The starting design is a 94-residue minibinder that lays a helix across the strands of its target, a DUF35 domain-containing protein from Burkholderiaceae, and pairs its own last strand with one of them.

Target sequence: MDLDITQCTQCGLGLFPARYFCPRCGSNNWTRRAVESGTVMESTVVRHRAGERDAPPLYLATVRMNEGPMVVARLNAPVTDGAAVRLQVDANHCVVADAL

Starting design: GKARYAVGLKYDKKTGIVTIKILDKDKGDEEILAFLYDLNTDQVVFLKNKLSKLSKRYKKLVIFAIEIAKIFIYEDDALKDDEWEDVILEMNAN

Predicted structure:
Amino acid sequence: MDLDITQCTQCGLGLFPARYFCPRCGSNNWTRRAVESGTVMESTVVRHRAGERDAPPLYLATVRMNEGPMVVARLNAPVTDGAAVRLQVDANHCVVADAL
Amino acid sequence: GKARYAVGLKYDKKTGIVTIKILDKDKGDEEILAFLYDLNTDQVVFLKNKLSKLSKRYKKLVIFAIEIAKIFIYEDDALKDDEWEDVILEMNAN
């Protein structure tokens, strides 16, 4: 599913997830814009989840979109900082990233 | 090297509020962050510190901890009502 961000038509601030009022300028006028890719800024590994000792680690990263917000995404595989990734939203509305 | 943090999560299913506490494992388990996250409103209320005074590192820890909570609640159903769960979050020490 495409990752859509909202962008304030008055000041240009892009957000994910959407807000009713723009936190920068107070406008309630938004457009939607699909974002397909971004750049990994910092990644992390999450270990030792309860009841899932044998489960693989959870990989997360901050991802910067071109002219958009930074989001946290789940990585399907570890990637290096600075890697280009494809962005999607899964069935549970979590952001997922895959290396390009 | 890696910086290591313990992230504690406690989910109140009735209110939709997650209590989040973060300890620095490399500094004797010092509690460096404590806040409430409301799943229904996407709002954060700090119990310790103020957002405007947080370093870039600590702000990243906040957003990572929130995402961990969402994944545990929505995808894994891994948080029992009103019980602490904790994980280790590893980041580059830069």

On the binder's helix, Ile63, Phe64, Ile68 and Ile71 cover a largely nonpolar patch that includes target Val46, Leu58, Leu60 and Val72. On its last strand, Ile88 and Glu90 make backbone hydrogen bonds with target Arg47 and Val45. All structures and outcomes here come from computer models, not measurements.

Each mutant is compared with the parent, the best design so far. Residues belong to the binder unless marked as the target's.

## Mutant 1

Q: What does F64W do in the middle of the interface?

A: Predicted affinity is lower. Phe64 rests on target Thr44, Leu60, Ala61, Thr62 and Val72, whereas the mutant cannot be placed reliably. Tryptophan's larger ring may fit this patch poorly.

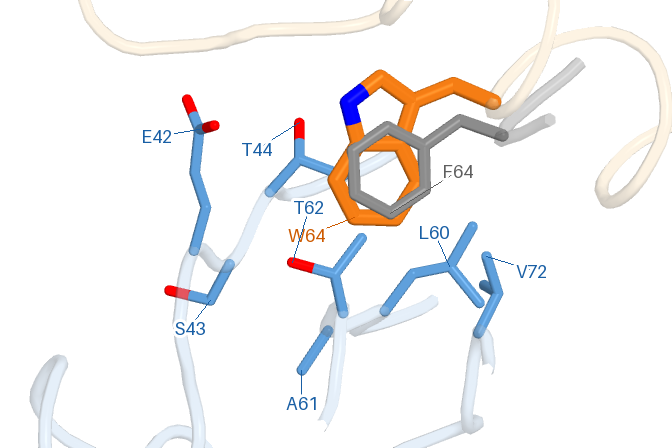
F64W, with the old side chain in gray, the new one in orange and target residues, including Thr44, Leu60 and Val72, in blue. These views use one predicted model apiece and draw its polar contacts as dashes; a bond that most other predictions lack is treated as absent in the text.

## Mutant 2

Q: How does I32F+E75Q+I88D fare?

A: It is predicted to bind worse, and its placement is uncertain. Gln75 lacks the charge that paired Glu75 with target Arg74, and aspartate at 88 is a poor strand former. Either could contribute, as could the change to Ile32, which has no lasting target contact.

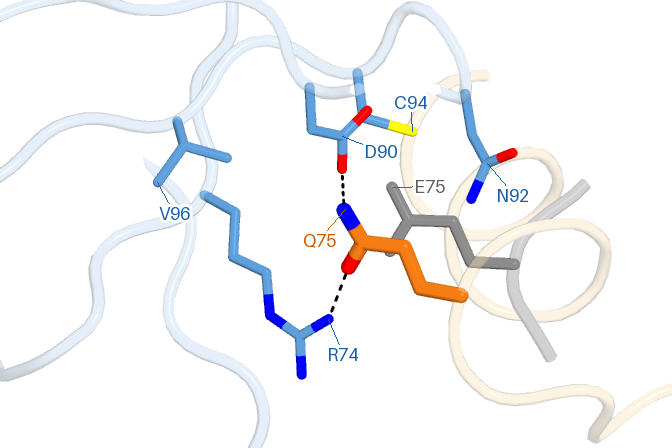
E75Q beside target Arg74, Asp90, Asn92 and Cys94.

## Mutant 3

Q: What comes of I71E+D76W+E90W?

A: Predicted affinity is far lower, and no convincing complex emerges. Glu71 puts a charge where isoleucine lay against target Leu58 and Arg74, while Trp90 cannot keep the salt bridge to target Arg47. Asp76 has no regular partner on the target. The three effects cannot be separated.

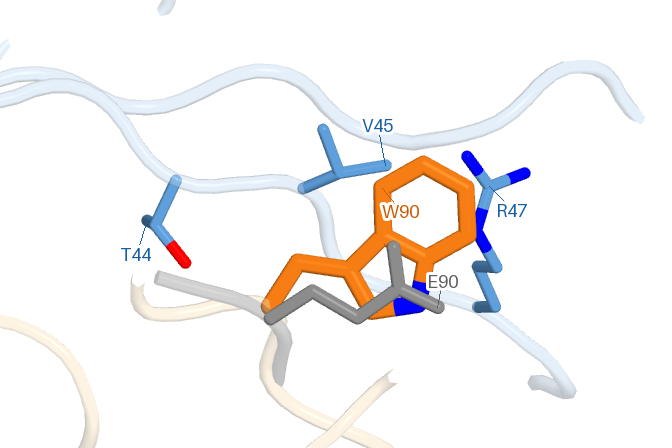
E90W, with the mutant laid onto the parent's pose, near target Thr44, Val45 and Arg47.

## Mutant 4

Q: What about K60Q+F64L+I68V?

A: Predicted affinity is about the same. Gln60 trades a salt bridge with target Glu42 for a hydrogen bond, and the smaller Leu64 and Val68 cover less of the patch. New contacts, including Ala78's backbone hydrogen bond to target Arg53, may compensate.

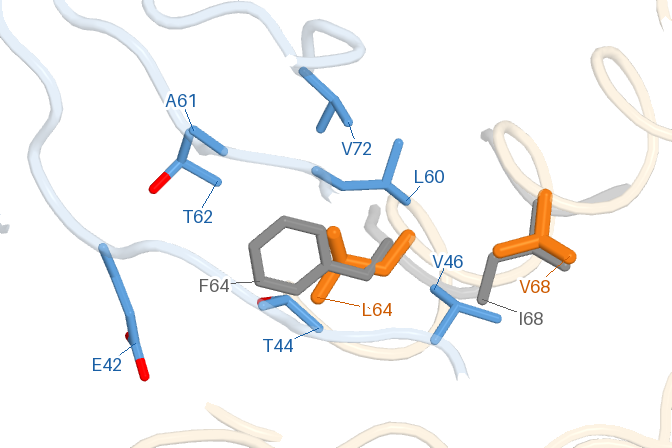
F64L and I68V over target Thr44, Val46, Leu60 and Val72.

## Mutant 5

Q: What happens when E75D shortens an acidic side chain?

A: The mutant is predicted to bind better and becomes the parent. Asp75 keeps the salt bridge to target Arg74 and hydrogen-bonds to target Asn92, which glutamate only leaned against. That bond may help in this particular setting, although the like charge of target Asp90 remains close.

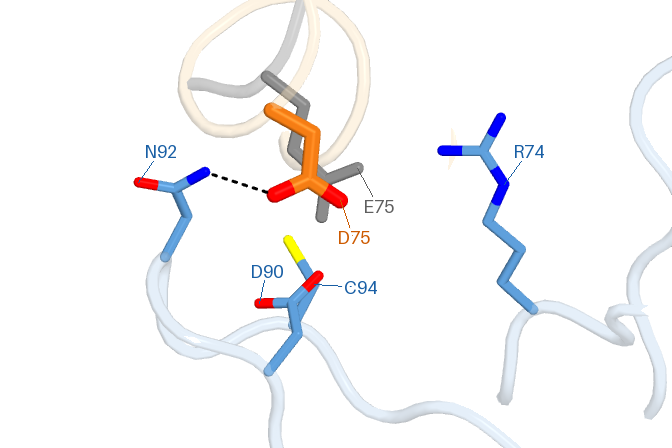
E75D among target Arg74, Asp90, Asn92 and Cys94.

## Mutant 6

Q: How does K60L+V87Y compare?

A: Predicted affinity is higher, and both changes are kept. Val87 touched only target Val46, while tyrosine's ring extends to target Arg47 and His48. Leu60 lies against target Glu42 in place of lysine's salt bridge, and Glu85 gains a hydrogen bond to target His48. Broader packing plausibly helps, but neither change can take sole credit.

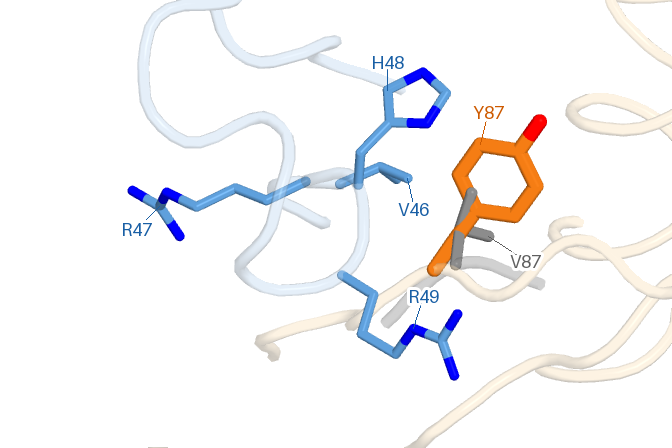
V87Y alongside target Val46, Arg47 and His48.

## Mutant 7

Q: What does D86Y do on the pairing strand?

A: Predicted affinity barely moves, so the parent stays. Tyr86 loses aspartate's salt bridge and packing with target Arg49 but keeps the backbone hydrogen bond, which may be the more important link.

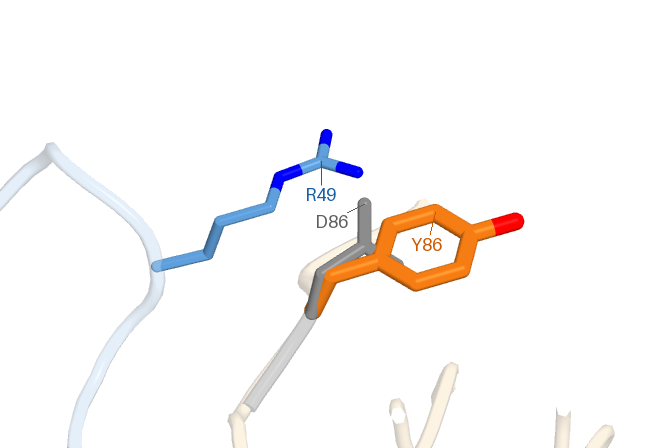
D86Y next to target Arg49.

## Mutant 8

Q: What is the effect of F72M+D75E+Y87A?

A: This mutant is predicted to bind worse. Ala87 only grazes the strand that tyrosine covered, and Glu75 loses the hydrogen bond to target Asn92. Position 72 makes only slight contact before and after. Losing the tyrosine ring is a likely cause, though it is not tested alone.

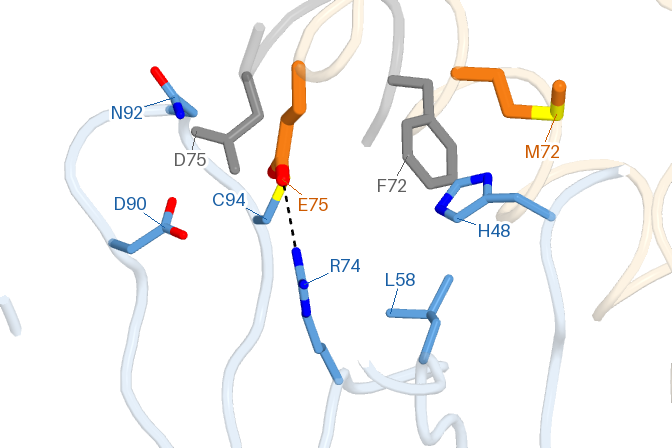
D75E and F72M with target His48, Leu58, Arg74 and Asn92.

## Mutant 9

Q: What if E85G removes a side chain?

A: The mutant is predicted to bind about as well as the parent and is set aside. The hydrogen bond to target His48 disappears, which suggests it contributes little.

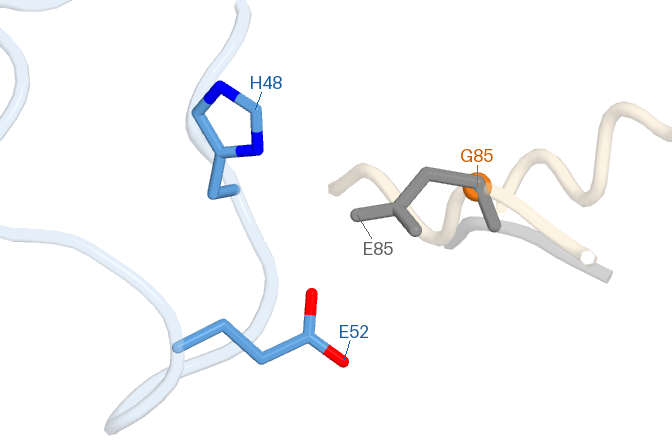
E85G near target His48 and Glu52.

## Mutant 10

Q: How does D75E behave on its own?

A: Predicted affinity is essentially unchanged, and Asp75 stays. Glutamate holds the salt bridge to target Arg74 but drops the hydrogen bond to target Asn92. Aspartate's earlier advantage therefore seems to depend on the surrounding design.

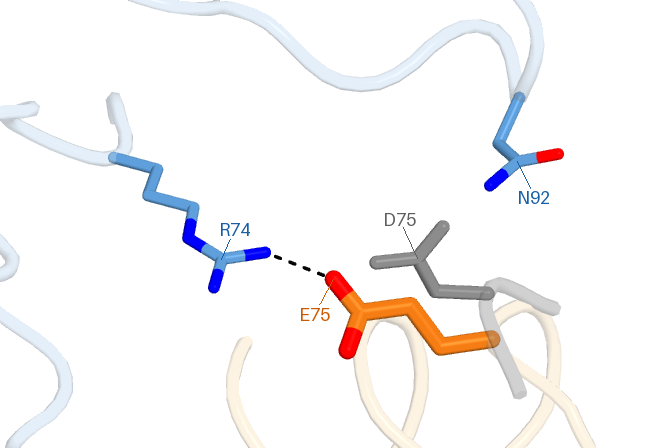
D75E with target Arg74 and Asn92.

## Mutant 11

Q: What follows from F72T?

A: Predicted affinity stays level, and the change is not kept. Phe72 only brushes target Leu58 in this parent, so probably little is lost when threonine makes no lasting contact.

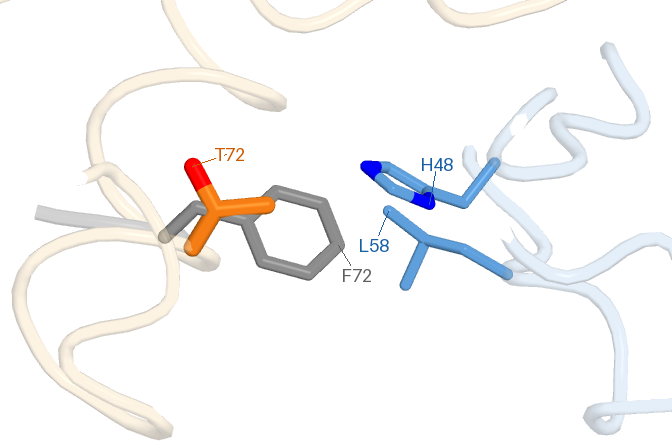
F72T near target His48 and Leu58.

## Mutant 12

Q: What does moving a side-chain branch with I63L do?

A: It gives higher predicted affinity and a new parent. Leu63 touches target Val72 more lightly than isoleucine did, while Tyr74 gains a backbone hydrogen bond to target Asn92. The contacts at position 63 do not explain the gain.

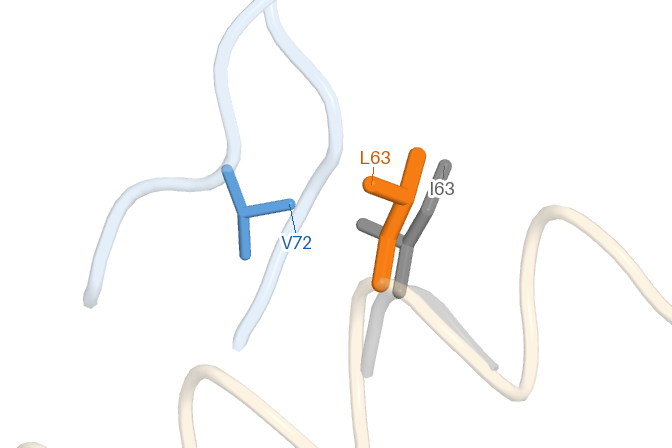
I63L beside target Val72.

## Mutant 13

Q: Where does L60K+Y74Q lead?

A: Predicted affinity is far lower. Lys60 restores the salt bridge to target Glu42 but lacks leucine's contact with target Thr62. Gln74 still meets target Asn92, without the backbone hydrogen bond. Less polar side chains may suit these sites, though the size of the drop is hard to read from the contacts.

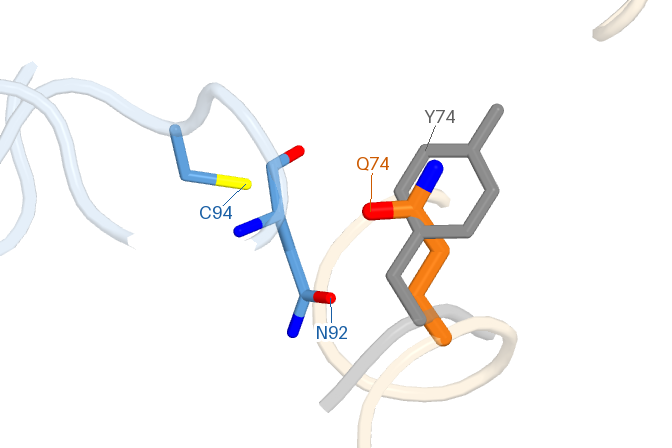
Y74Q beside target Asn92 and Cys94.

## Mutant 14

Q: How does K14E+Y87V+I88D turn out?

A: It is predicted to bind far worse. Val87 reaches only target Val46. Asp88 keeps its backbone bond to target Arg47 but no longer rests on target Arg49, which also loses its backbone bond with Asp86. Position 14 stays out of the interface, so a loosened strand pairing is the likelier explanation.

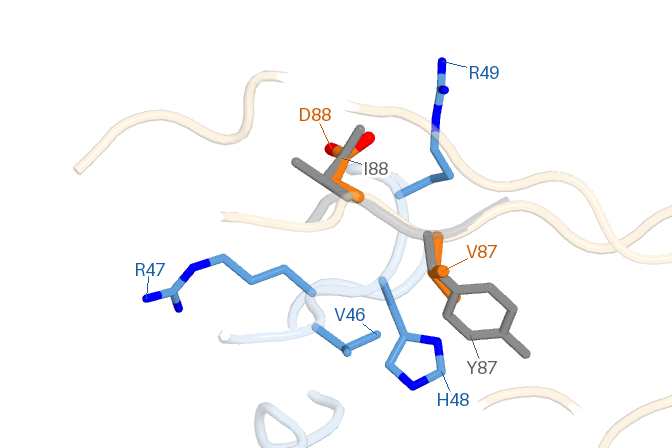
I88D and Y87V along target Val46, Arg47, His48 and Arg49.

## Mutant 15

Q: What does D86Y do in the current parent?

A: Again predicted affinity is about the same, and Asp86 stays. The backbone bond to target Arg49 survives while the packing against it goes. A new salt bridge from Glu85 to that arginine may offset the loss.

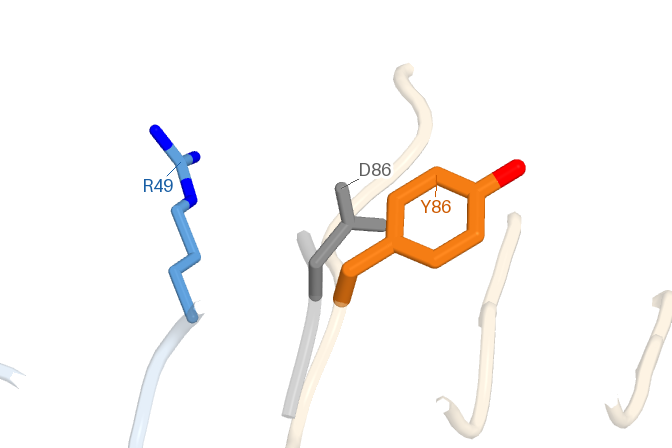
D86Y with target Arg49.

## Mutant 16

Q: What is the result of D42L+I68A+Y74L?

A: The mutant is predicted to bind better, and all three changes carry forward. Leu42 settles against target Pro17, which aspartate only skimmed, and Leu74 preserves tyrosine's contacts with target Asn92. Ala68 largely withdraws from target Val46 and Leu60, while Phe72 now reaches target Val46 and Ile71 reaches target Cys94. The gain may reflect this combined nonpolar repacking.

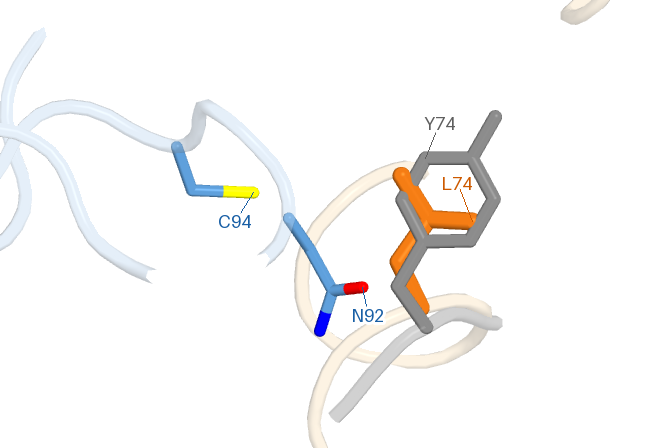
Y74L next to target Asn92 and Cys94.

## Mutant 17

Q: What happens when E90K reverses a charge?

A: Predicted affinity is far lower, with no dependable placement on the target. Glu90 makes backbone hydrogen bonds with target Thr44 and Val45, plus a salt bridge to target Arg47. Lysine probably repels that arginine and unsettles the strand pairing.

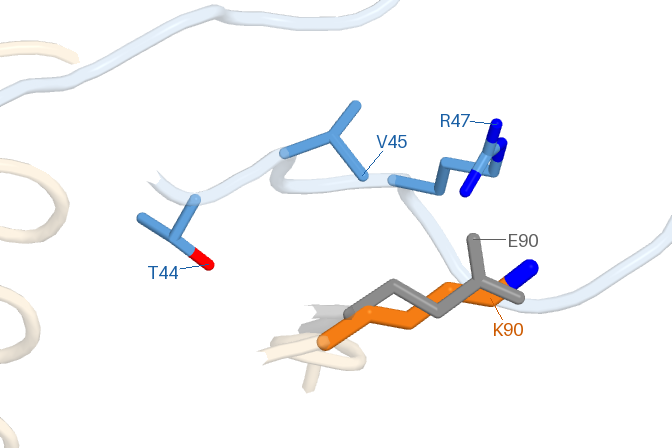
E90K by target Thr44, Val45 and Arg47.

## Mutant 18

Q: What about F64W+K70E+L74M?

A: It is predicted to bind far worse, and the binder shifts on the target. Trp64 loses phenylalanine's contacts with target Ala61, Thr62 and Val72. Glu70 leaves target Cys94, and Met74 hardly reaches target Asn92. Since F64W alone lowers predicted affinity in the starting design, it is probably part of the cause.

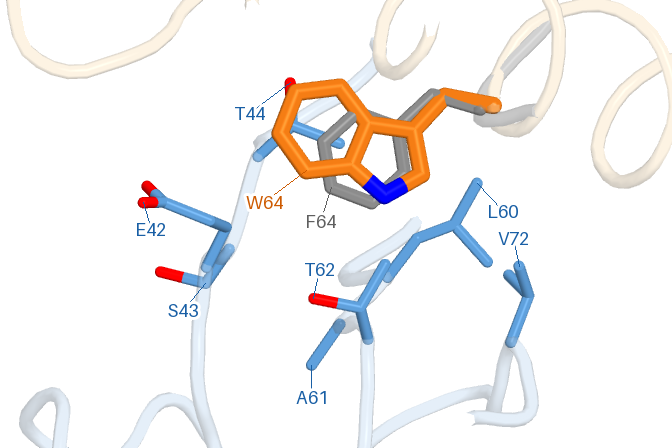
F64W with target Glu42, Thr44, Leu60, Thr62 and Val72.

## Mutant 19

Q: What effect does Q43H have?

A: Predicted affinity is much the same, and the parent stands. Neither glutamine nor histidine makes a persistent target contact here, which fits the result.

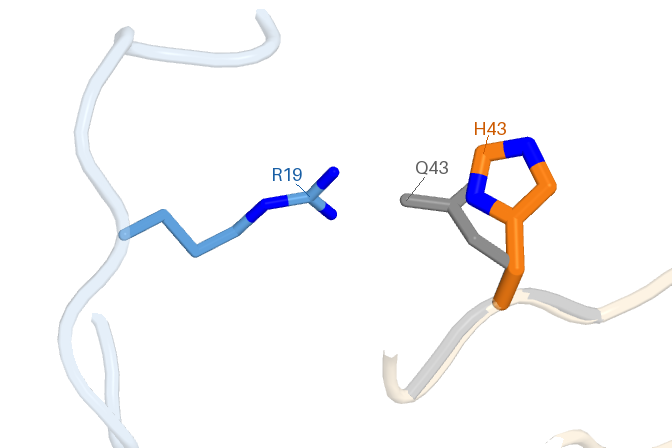
Q43H with target Arg19.

## What this target wants

The best design overall is mutant 16, which carries D42L+K60L+I63L+I68A+Y74L+E75D+V87Y and is predicted to bind far better than the start, with a confidently modelled interface.

Final design: GKARYAVGLKYDKKTGIVTIKILDKDKGDEEILAFLYDLNTLQVVFLKNKLSKLSKRYKLLVLFAIEAAKIFILDDDALKDDEWEDYILEMNAN

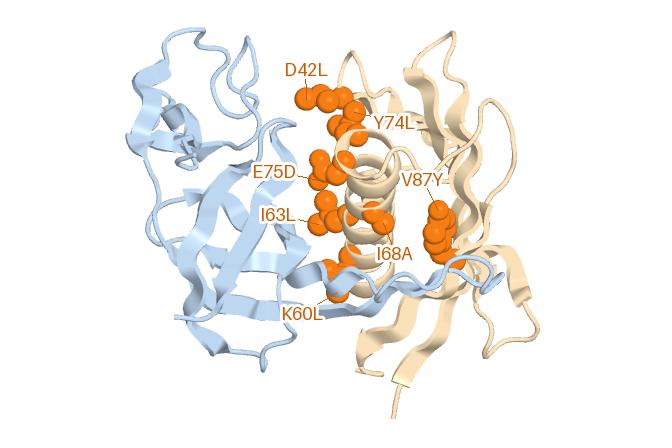
The final complex, with the target in pale blue, the binder in pale orange and the side chains that differ from the start as orange spheres.

The predictions favor a binder strand that pairs, backbone to backbone, with target Val45, Arg47 and Arg49. Along it, they favor glutamate at 90 to meet target Arg47, a nonpolar strand former such as isoleucine at 88, and a large aromatic at 87 to cover target Val46 through His48. The side chains at 85 and 86 appear more forgiving.

On the helix, they favor phenylalanine at 64, spanning target Thr44, Leu60 and Val72, with nonpolar support from Leu60, Leu63 and Ile71. Near target Asn92 and Arg74, leucine or tyrosine suits position 74 and an acidic residue suits 75. Leu42 against target Pro17 and a small Ala68 also belong to the best design, though these preferences, like those at 60, 71, 74, 87 and 88, rest on combined changes.

The clearest things to avoid are lysine at 90 and tryptophan at 64, each of which lowers predicted affinity alone. The combined mutants also argue against shrinking position 87 or placing an acidic side chain at 71 or 88.